The target is a DUF309 domain-containing protein from Bacillales, possibly just one domain of it, and the binder is a 112-residue nanobody. Every structure and outcome here comes from computer prediction, with no laboratory measurement behind it.

Target sequence: MYPDAYIQFLVHFHGDRDYFECHEILEEYWKETIKGDKQSIWVGLIMLAVSNYHFRRNNNSGAQRTLQKAISIFENKKKEGCTLGIDMDELLIFLPNRVIHIHSGLPYTSFNIPLIDQNLLAKCKTICKEKGHAWGMESNLEEDNLIHRHLLRDRSEVIQEREIAKKEKAHKKGEE

Starting design: EVQLVESGGGLVQAGGSLRLSCVASGITISKREMAWYRQPPGNERDWVATIAGDKTVYADSVKGRFTVSRDNAKNTLYLQMNSLEPEDTATYYCWDGLLAIWGQGTLVTVSS

In silico complex, binder last:
């Protein structure tokens, strides 16, 4: 039996590609269950979604940094990842090469987390369909609401958003 | 059902060439992130080359000798392998990044 937060993370990660929602759902669950453990499998999954969020926004430095953090956690938490129905061996073959791909300037592409548990996969696909999305759908790079979702949060987000935009601007300059 | 089917492997002498094919069904490969990996006998699966959009990137060990390309009309990914060396001996796998699926593999043996 998988936590509902994990199922909803998978649905958003693979369905509508709402990586911001992925981050919100699992961060809340992580804080409720394993307070402060920055090495938990949940942090690895959060960093994976955050990496794709940055990559889709052309923040390659942020994308690379967060992906490297995710990989480090996954390497130390392979057993935990396997209990979540993930093919950790395949994931760890792919993710280090994605770091190279980000660094080499390949365009953002979506990917699916390789799931071994077919019952989990079927459940997630059903939920995606109920929400109006197909599992494994490529990101719509012109959908501003999904790409810039952080702009729709409360007033504290205005300060956070200014810092993010500043970092993204500096990052783009540094990459040119 | 989505499938990737590799072909074109075989026995070749060092210095020779082979072209591997990966025919996709159930998906359209245009612009997708796709890659070639290889697994030498008794070793782990190693990345070889990736194509995403119109850009390509290669592992250092194959750069200049291997070329990845795709034919969207045939829904087929290619790996052109030139100047083959015995250390290129491996089972070669096609991989789709979006769905995280693999083909069955095709064996390449390079004799000295």
């Amino acid at each position: 039996m998988y936590p509902d937060a994990y199922i909803q993370f998978l649905v958003h990660f693979h369905g509508d590609r709402d990586y911001f929602e992925c981050h919100e759902i699992l961060e809340e669950y992580w804080k409720e269950t394993i307070k402060g453990d920055k090495q938990s499998i949940w942090v690895g999954l959060i960093m994976l979604a955050v990496s794709n969020y940055h990559f889709r926004r052309n923040n390659n430095s942020g994308a690379q940094r967060t992906l490297q953090k995710a990989i480090s956690i996954f390497e130390n938490k392979k057993k935990e990842g396997c209990t979540l129905g993930i093919d950790m061996d395949e994931l760890l073959i792919f993710l280090p090469n994605r770091v190279i791909h980000i660094h080499s300037g390949l365009p953002y592409t979506s990917f699916n987390i390789p799931l071994i548990d077919q019952n989990l996969l079927a459940k997630c696909k059903t939920i995606c369909k109920e929400k109006g999305h197909a599992w494994g759908m490529e990101s719509n790079l012109e959908e501003d609401n999904l790409i810039h979702r952080h702009l729709l949060r409360d007033r504290s987000e205005v300060i956070q958003e200014r810092e993010i935009a500043k970092k993204e601007k500096a990052h783009k300059k540094g990459e040119e | 059902e989505v499938q990737l089917v590799e072909s074109g492997g075989g026995l070749v002498q060092a210095g020779g060439s082979l072209r591997l094919s990966c025919v996709a069904s159930g998906i359209t490969i245009s612009k997708r992130e796709m890659a070639w990996y290889r697994q030498p006998p008794g070793n782990e699966r190693d990345w070889v080359a990736t194509i995403a959009g119109d850009k390509t990137v290669y592992a250092d060990s194959v750069k200049g000798r291997f070329t990845v390309s795709r034919d969207n009309a045939k829904n087929t990914l290619y790996l052109q392998m030139n100047s083959l060396e015995p250390e290129d001996t491996a089972t070669y796998y096609c991989w789709d990044g979006l769905l995280a699926i693999w083909g069955q593999g095709t064996l390449v043996t390079v004799s000295s």

Residues are numbered sequentially along each chain, not by an antibody scheme. The nanobody starts out against a target helix and the loop that follows it. Its framework residues Tyr37, Trp47 and Trp102 meet the helix, while Glu33 in CDR1 forms a salt bridge with the target's Arg98. CDR2 lies over the target's His101, Leu106 and Pro107. In CDR3, Trp95 rests on the target's Phe94, and Leu98 pairs its backbone with that of the target's Asn112. Each mutant is made from, and compared with, the working design, meaning the best so far.

Q: Leu99 in the binder's CDR3 only grazes the target's Asn112 and Gly136. If leucine 99 to asparagine were the only change, would predicted binding stay the same?

A: No, it would increase. The new amide hydrogen-bonds to the target's Asn112, probably suiting this polar neighbor better than a loosely placed hydrocarbon. Binder residues Ala52 and Lys55 lose their packing on the target's Leu106, but the mutant becomes the working design.

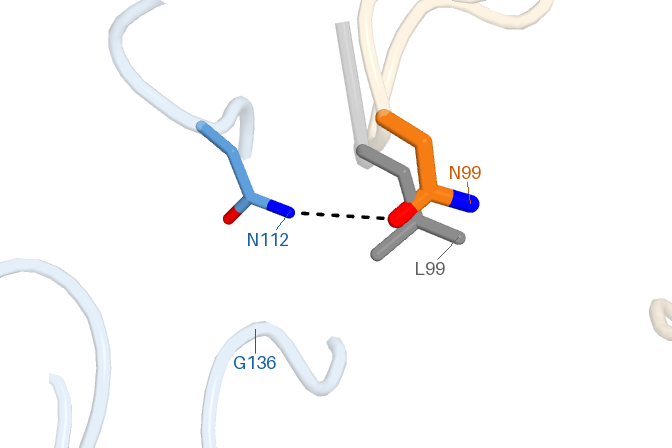
Leucine 99 to asparagine beside Asn112 and Gly136, with the old side chain gray, the new one orange and target residues blue. Only one of the repeated predictions is pictured each time, with dashes for its possible hydrogen bonds; the text counts only contacts that most of the models share.

Q: Lys55 in CDR2 now just brushes the target's Gly105 and Leu106. Is a gain, a loss or no change predicted from lysine 55 to phenylalanine?

A: A large loss. The mutant has no reliably modelled pose, so contacts cannot explain the result. Lysine stays.

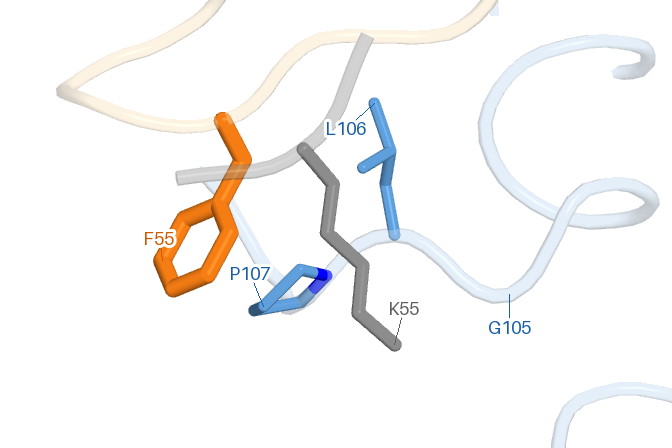
Lysine 55 to phenylalanine, with the target's Gly105, Leu106 and Pro107.

Q: Ala52 in CDR2 sits against the target's Pro107. For alanine 52 to glycine, which way does predicted binding move, if at all?

A: Downward. Glycine hardly reaches the target's Pro107 or Leu106. Although the binder's Lys55 regains contact with Leu106, the missing methyl group probably costs a useful nonpolar fit against the proline ring. Alanine stays.

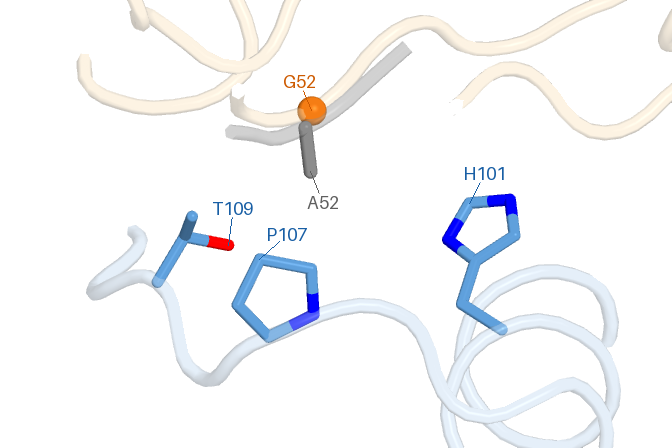
Alanine 52 to glycine, with the target's His101, Pro107 and Thr109.

Q: Thr50 in CDR2 leans on the target's Leu106 in the working design. Is threonine 50 to lysine worth pursuing for binding?

A: Yes, it is predicted to bind better. Lysine packs against the target's His101 and Leu106 and hydrogen-bonds to Asn97 and His101. A long hydrocarbon stem with a polar tip seems to suit this mixed surface. The binder's Tyr37 gives up its bond to Asn97, while Ala52 and Lys55 return to Leu106. Lys50 joins Asn99 in the working design.

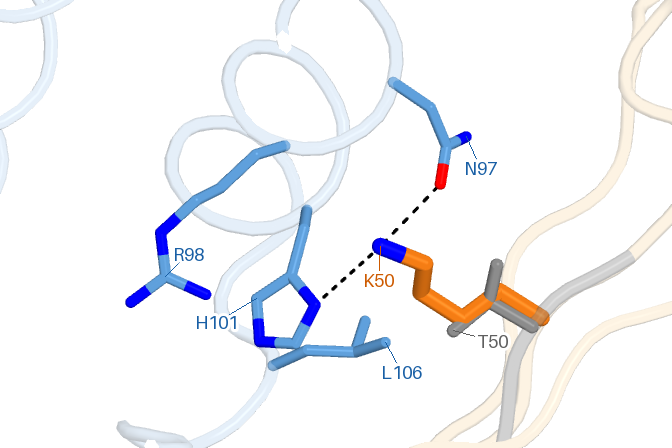
Threonine 50 to lysine, with the target's Asn97, Arg98, His101 and Leu106.

Q: Glu33 in CDR1 forms a salt bridge with the target's Arg98, lies against His101 and Thr109, and hydrogen-bonds to Thr109. Up, down or flat: predicted binding after glutamate 33 to glutamine?

A: Sharply down. Glutamine packs against and hydrogen-bonds to both His101 and Thr109 of the target, but the salt bridge is gone, as is the bond from the binder's Lys50 to His101. The two side chains are so alike in shape that charge is the likely difference. Glutamate stays.

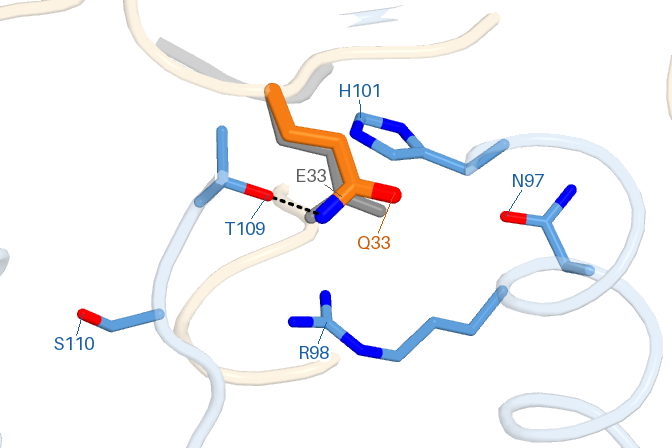
Glutamate 33 to glutamine, with the target's Arg98, His101 and Thr109.

Q: The binder's Glu33 thus keeps its contacts with the target's Arg98, His101 and Thr109. Is glutamate 33 to leucine a predicted gain, a loss or neutral?

A: A large loss, and it is set aside. Leucine still rests on the target's His101 and Thr109 but makes no polar bonds, and the binder's Lys50 loses both its hydrogen bonds. Packing alone apparently cannot replace the charge pair.

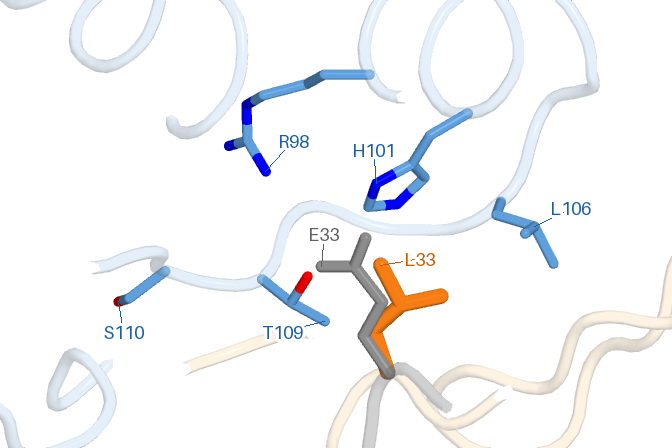
Glutamate 33 to leucine, with the target's Arg98, His101 and Thr109.

Q: If glutamate 33 to tyrosine were the only change, at this same site beside the target's Arg98, His101 and Thr109, would predicted binding hold steady?

A: No, it would fall steeply. Tyrosine covers the target's His101 and Thr109 and hydrogen-bonds to the backbone of Asn97, but the binder's Lys50 loses hold of His101. The ring offers Arg98 no negative charge, which is again the likely problem. Glutamate is retained.

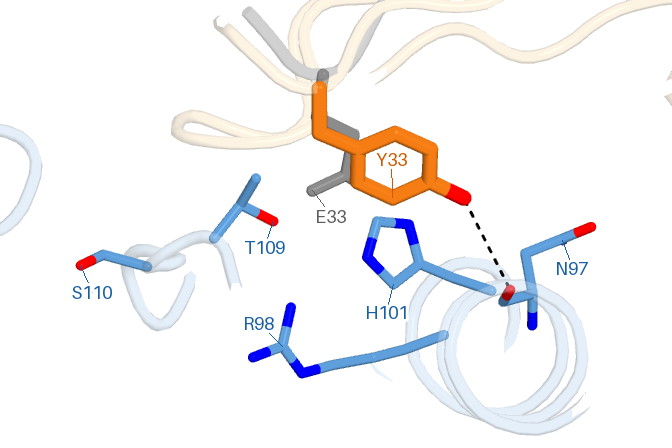
Glutamate 33 to tyrosine, with the target's Asn97, Arg98, His101 and Thr109.

Q: Leu98 in CDR3 nestles among the target's Ser110, Phe111, Asn112, Met137 and Glu138, and its backbone bonds to Asn112. Gain, loss or no change in predicted binding from leucine 98 to isoleucine?

A: A large loss. The backbone pairing survives, but isoleucine packs only on the target's Glu138. It is just as hydrophobic as leucine, so shape probably matters: branching nearer the backbone seems to fit this site poorly. Leucine stays.

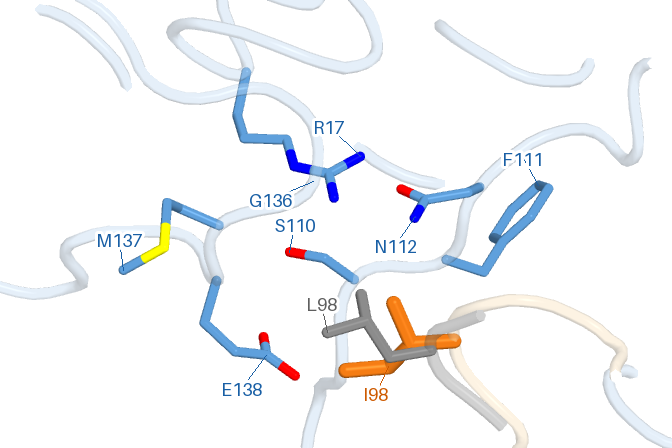
Leucine 98 to isoleucine, with the target's Ser110, Phe111, Asn112, Met137 and Glu138.

Q: The binder's Glu33 still pairs with the target's Arg98 and touches His101 and Thr109. For glutamate 33 to histidine, what is the direction of any predicted change?

A: Steeply downward, so the mutant is dropped. Histidine packs on the target's His101 and Thr109 and hydrogen-bonds to His101, but forms no salt bridge. As with glutamine, leucine and tyrosine, the binder's Lys50 loses its bond to His101 and its Trp47 leaves the target's Asn97. The acid may therefore steady neighboring contacts too.

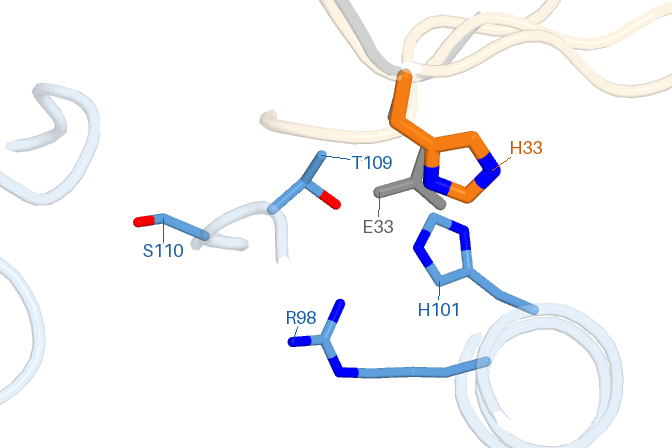
Glutamate 33 to histidine, with the target's Arg98, His101 and Thr109.

Q: Lys55 in CDR2 now lies against the target's Leu106. Is lysine 55 to tyrosine worth pursuing?

A: No, it is predicted to bind far worse. Tyrosine reaches the target's Pro107 as well as Leu106, but the binder's Ala52 loses Leu106 and its Glu33 loses the salt bridge. Together with the phenylalanine result, this suggests that a rigid ring here disturbs how the nanobody sits.

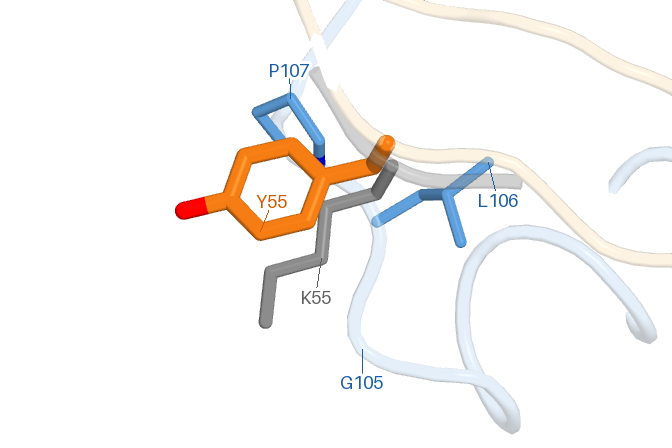
Lysine 55 to tyrosine, with the target's Gly105, Leu106 and Pro107.

Q: The binder's Leu98 remains packed against the target's Ser110 to Asn112, Met137 and Glu138. Is predicted binding up, down or flat after leucine 98 to glutamine?

A: Down. Glutamine keeps the backbone pairing and hydrogen-bonds to the backbone of the target's Gly136, but packs only on Phe111. The binder's Glu33 also loses its salt bridge. One new polar bond seems a poor trade for leucine's broad fit, and leucine stays.

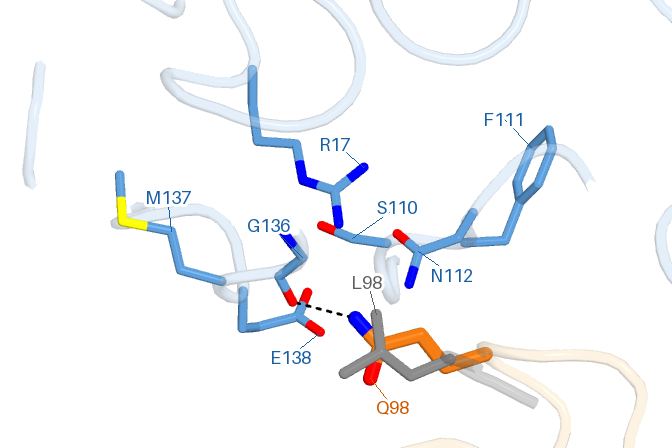
Leucine 98 to glutamine, with the target's Phe111, Asn112 and Gly136.

Q: Gly97 in CDR3 makes only glancing contact with the target's Ser110 and Phe111. Should glycine 97 to methionine be labelled a predicted gain, a loss or neutral?

A: A large loss. No trustworthy pose emerges, leaving the cause uncertain. The loop may need glycine's flexibility or lack room for a side chain. Glycine stays.

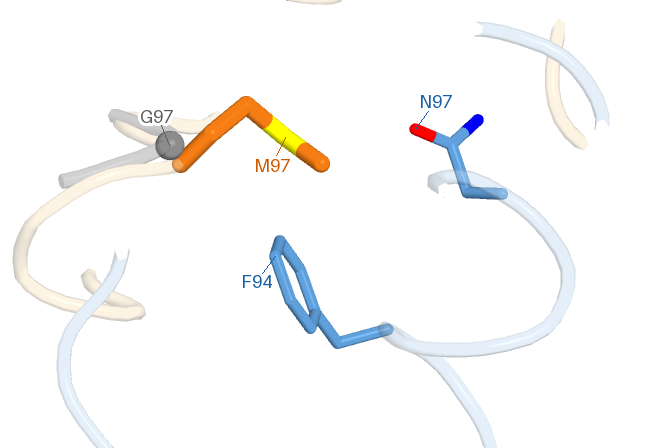
Glycine 97 to methionine, with the target's Phe94 and Asn97.

Q: Asn99 in CDR3 hydrogen-bonds to the target's Asn112. With asparagine 99 to histidine as the sole change, would predicted binding remain the same?

A: No, it would decrease. Histidine only skims the target's Asn112 and Gly136, as the original leucine did. Polarity alone seems insufficient without the geometry to make the bond, so asparagine stays.

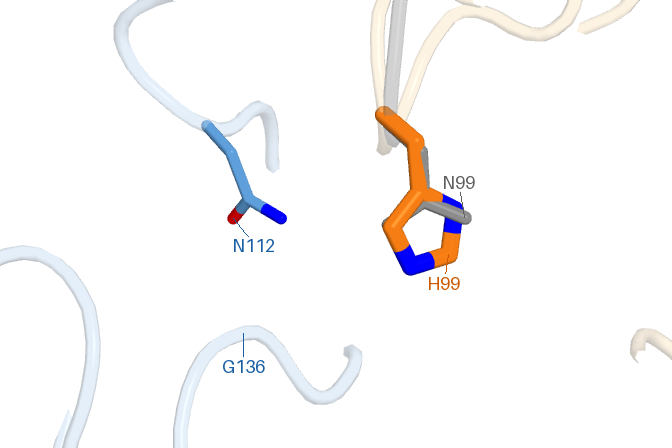
Asparagine 99 to histidine, with the target's Asn112 and Gly136.

Q: Ala100 in CDR3 scarcely reaches the target's Glu90 and Phe94. Does alanine 100 to phenylalanine bring a predicted gain, a loss or no change?

A: A gain. The ring settles against the target's Glu90, Phe94, Phe111 and Pro114, probably filling a largely hydrophobic space between helix and loop that alanine leaves open. Phe100 joins Lys50 and Asn99 in the working design.

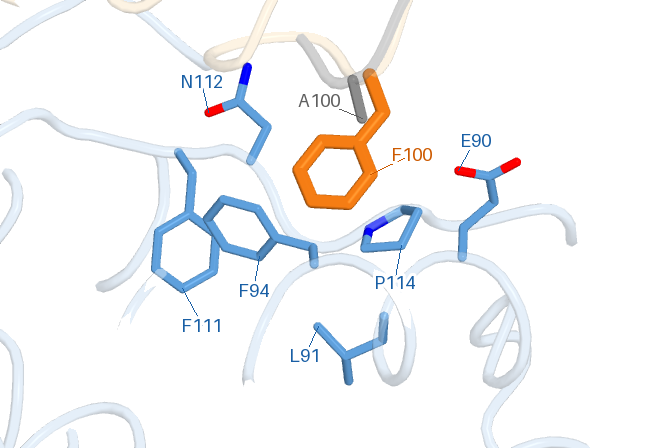
Alanine 100 to phenylalanine, with the target's Glu90, Phe94, Phe111 and Pro114.

Q: The binder's Leu98 now packs on the target's Ser110, Phe111 and Asn112, still pairing backbones with Asn112. In which direction, if any, does leucine 98 to asparagine shift predicted binding?

A: Far downward. Asparagine adds hydrogen bonds to the target's Ser110 backbone and to Asn112 but loses the packing. All three replacements here keep the backbone pairing while packing less, suggesting that leucine's fit is what counts. Leucine is kept.

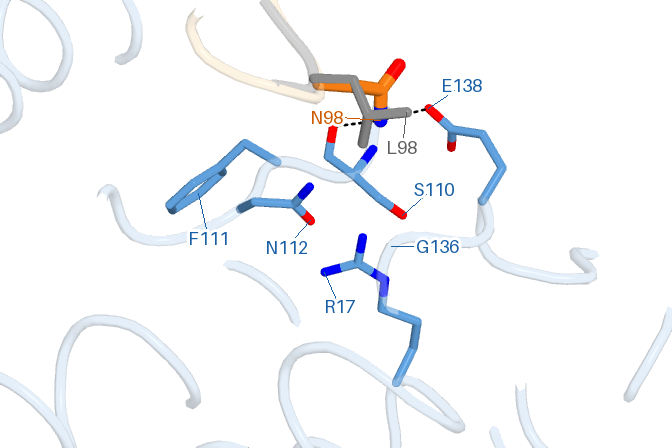
Leucine 98 to asparagine, with the target's Ser110, Phe111 and Asn112.

Q: Gly53 in CDR2 lies just within reach of the target's Pro107. Is glycine 53 to isoleucine worth pursuing for binding?

A: No, it is predicted to bind much worse and is discarded. Isoleucine does pack on the proline, but the binder's Glu33 loses its links to the target's Arg98 and Thr109, and Lys50 its bond to Asn97. The added bulk may push the nanobody out of position.

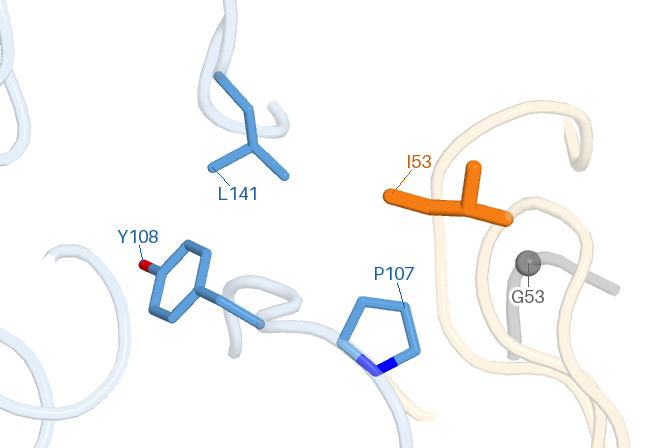
Glycine 53 to isoleucine, with the target's Pro107, Tyr108 and Leu141.

The best design overall carries threonine 50 to lysine, leucine 99 to asparagine and alanine 100 to phenylalanine. It is predicted to bind far better than the starting design, and its interface is modelled with confidence.

Final design: EVQLVESGGGLVQAGGSLRLSCVASGITISKREMAWYRQPPGNERDWVAKIAGDKTVYADSVKGRFTVSRDNAKNTLYLQMNSLEPEDTATYYCWDGLNFIWGQGTLVTVSS

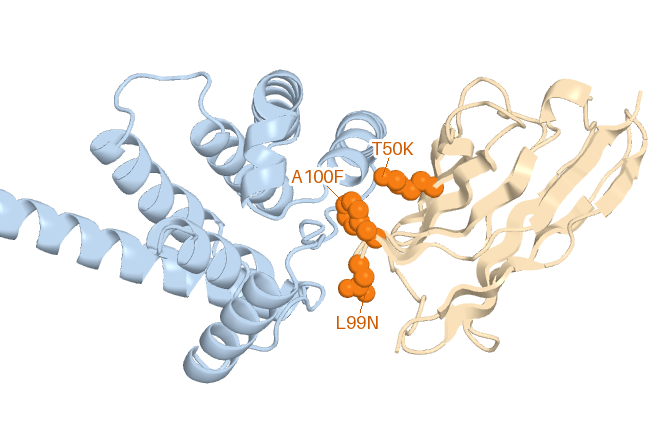
The final complex, with the target pale blue, the binder pale orange and the side chains that differ from the start as orange spheres.

For this target, the predictions favor a negative charge at binder position 33, facing the target's Arg98, and a long, polar-tipped lysine at 50, reaching the target's Asn97 and His101. In CDR3 they favor leucine at 98 against the target's Ser110 to Asn112, a small amide at 99 bonding to Asn112, and an aromatic ring at 100 against Phe94, Phe111 and Pro114. Alanine at binder position 52 supplies a small nonpolar contact with the target's Pro107. The binder's Trp47, Val57, Trp95 and Trp102 also line the interface, though none is tested here.

The predictions disfavor removing the charge at binder position 33, reshaping 98 or making it polar, putting aromatic rings at 55, and replacing the glycines at 53 and 97 with bulky residues. A new contact tends to help only when the salt bridge and the existing CDR3 packing survive it.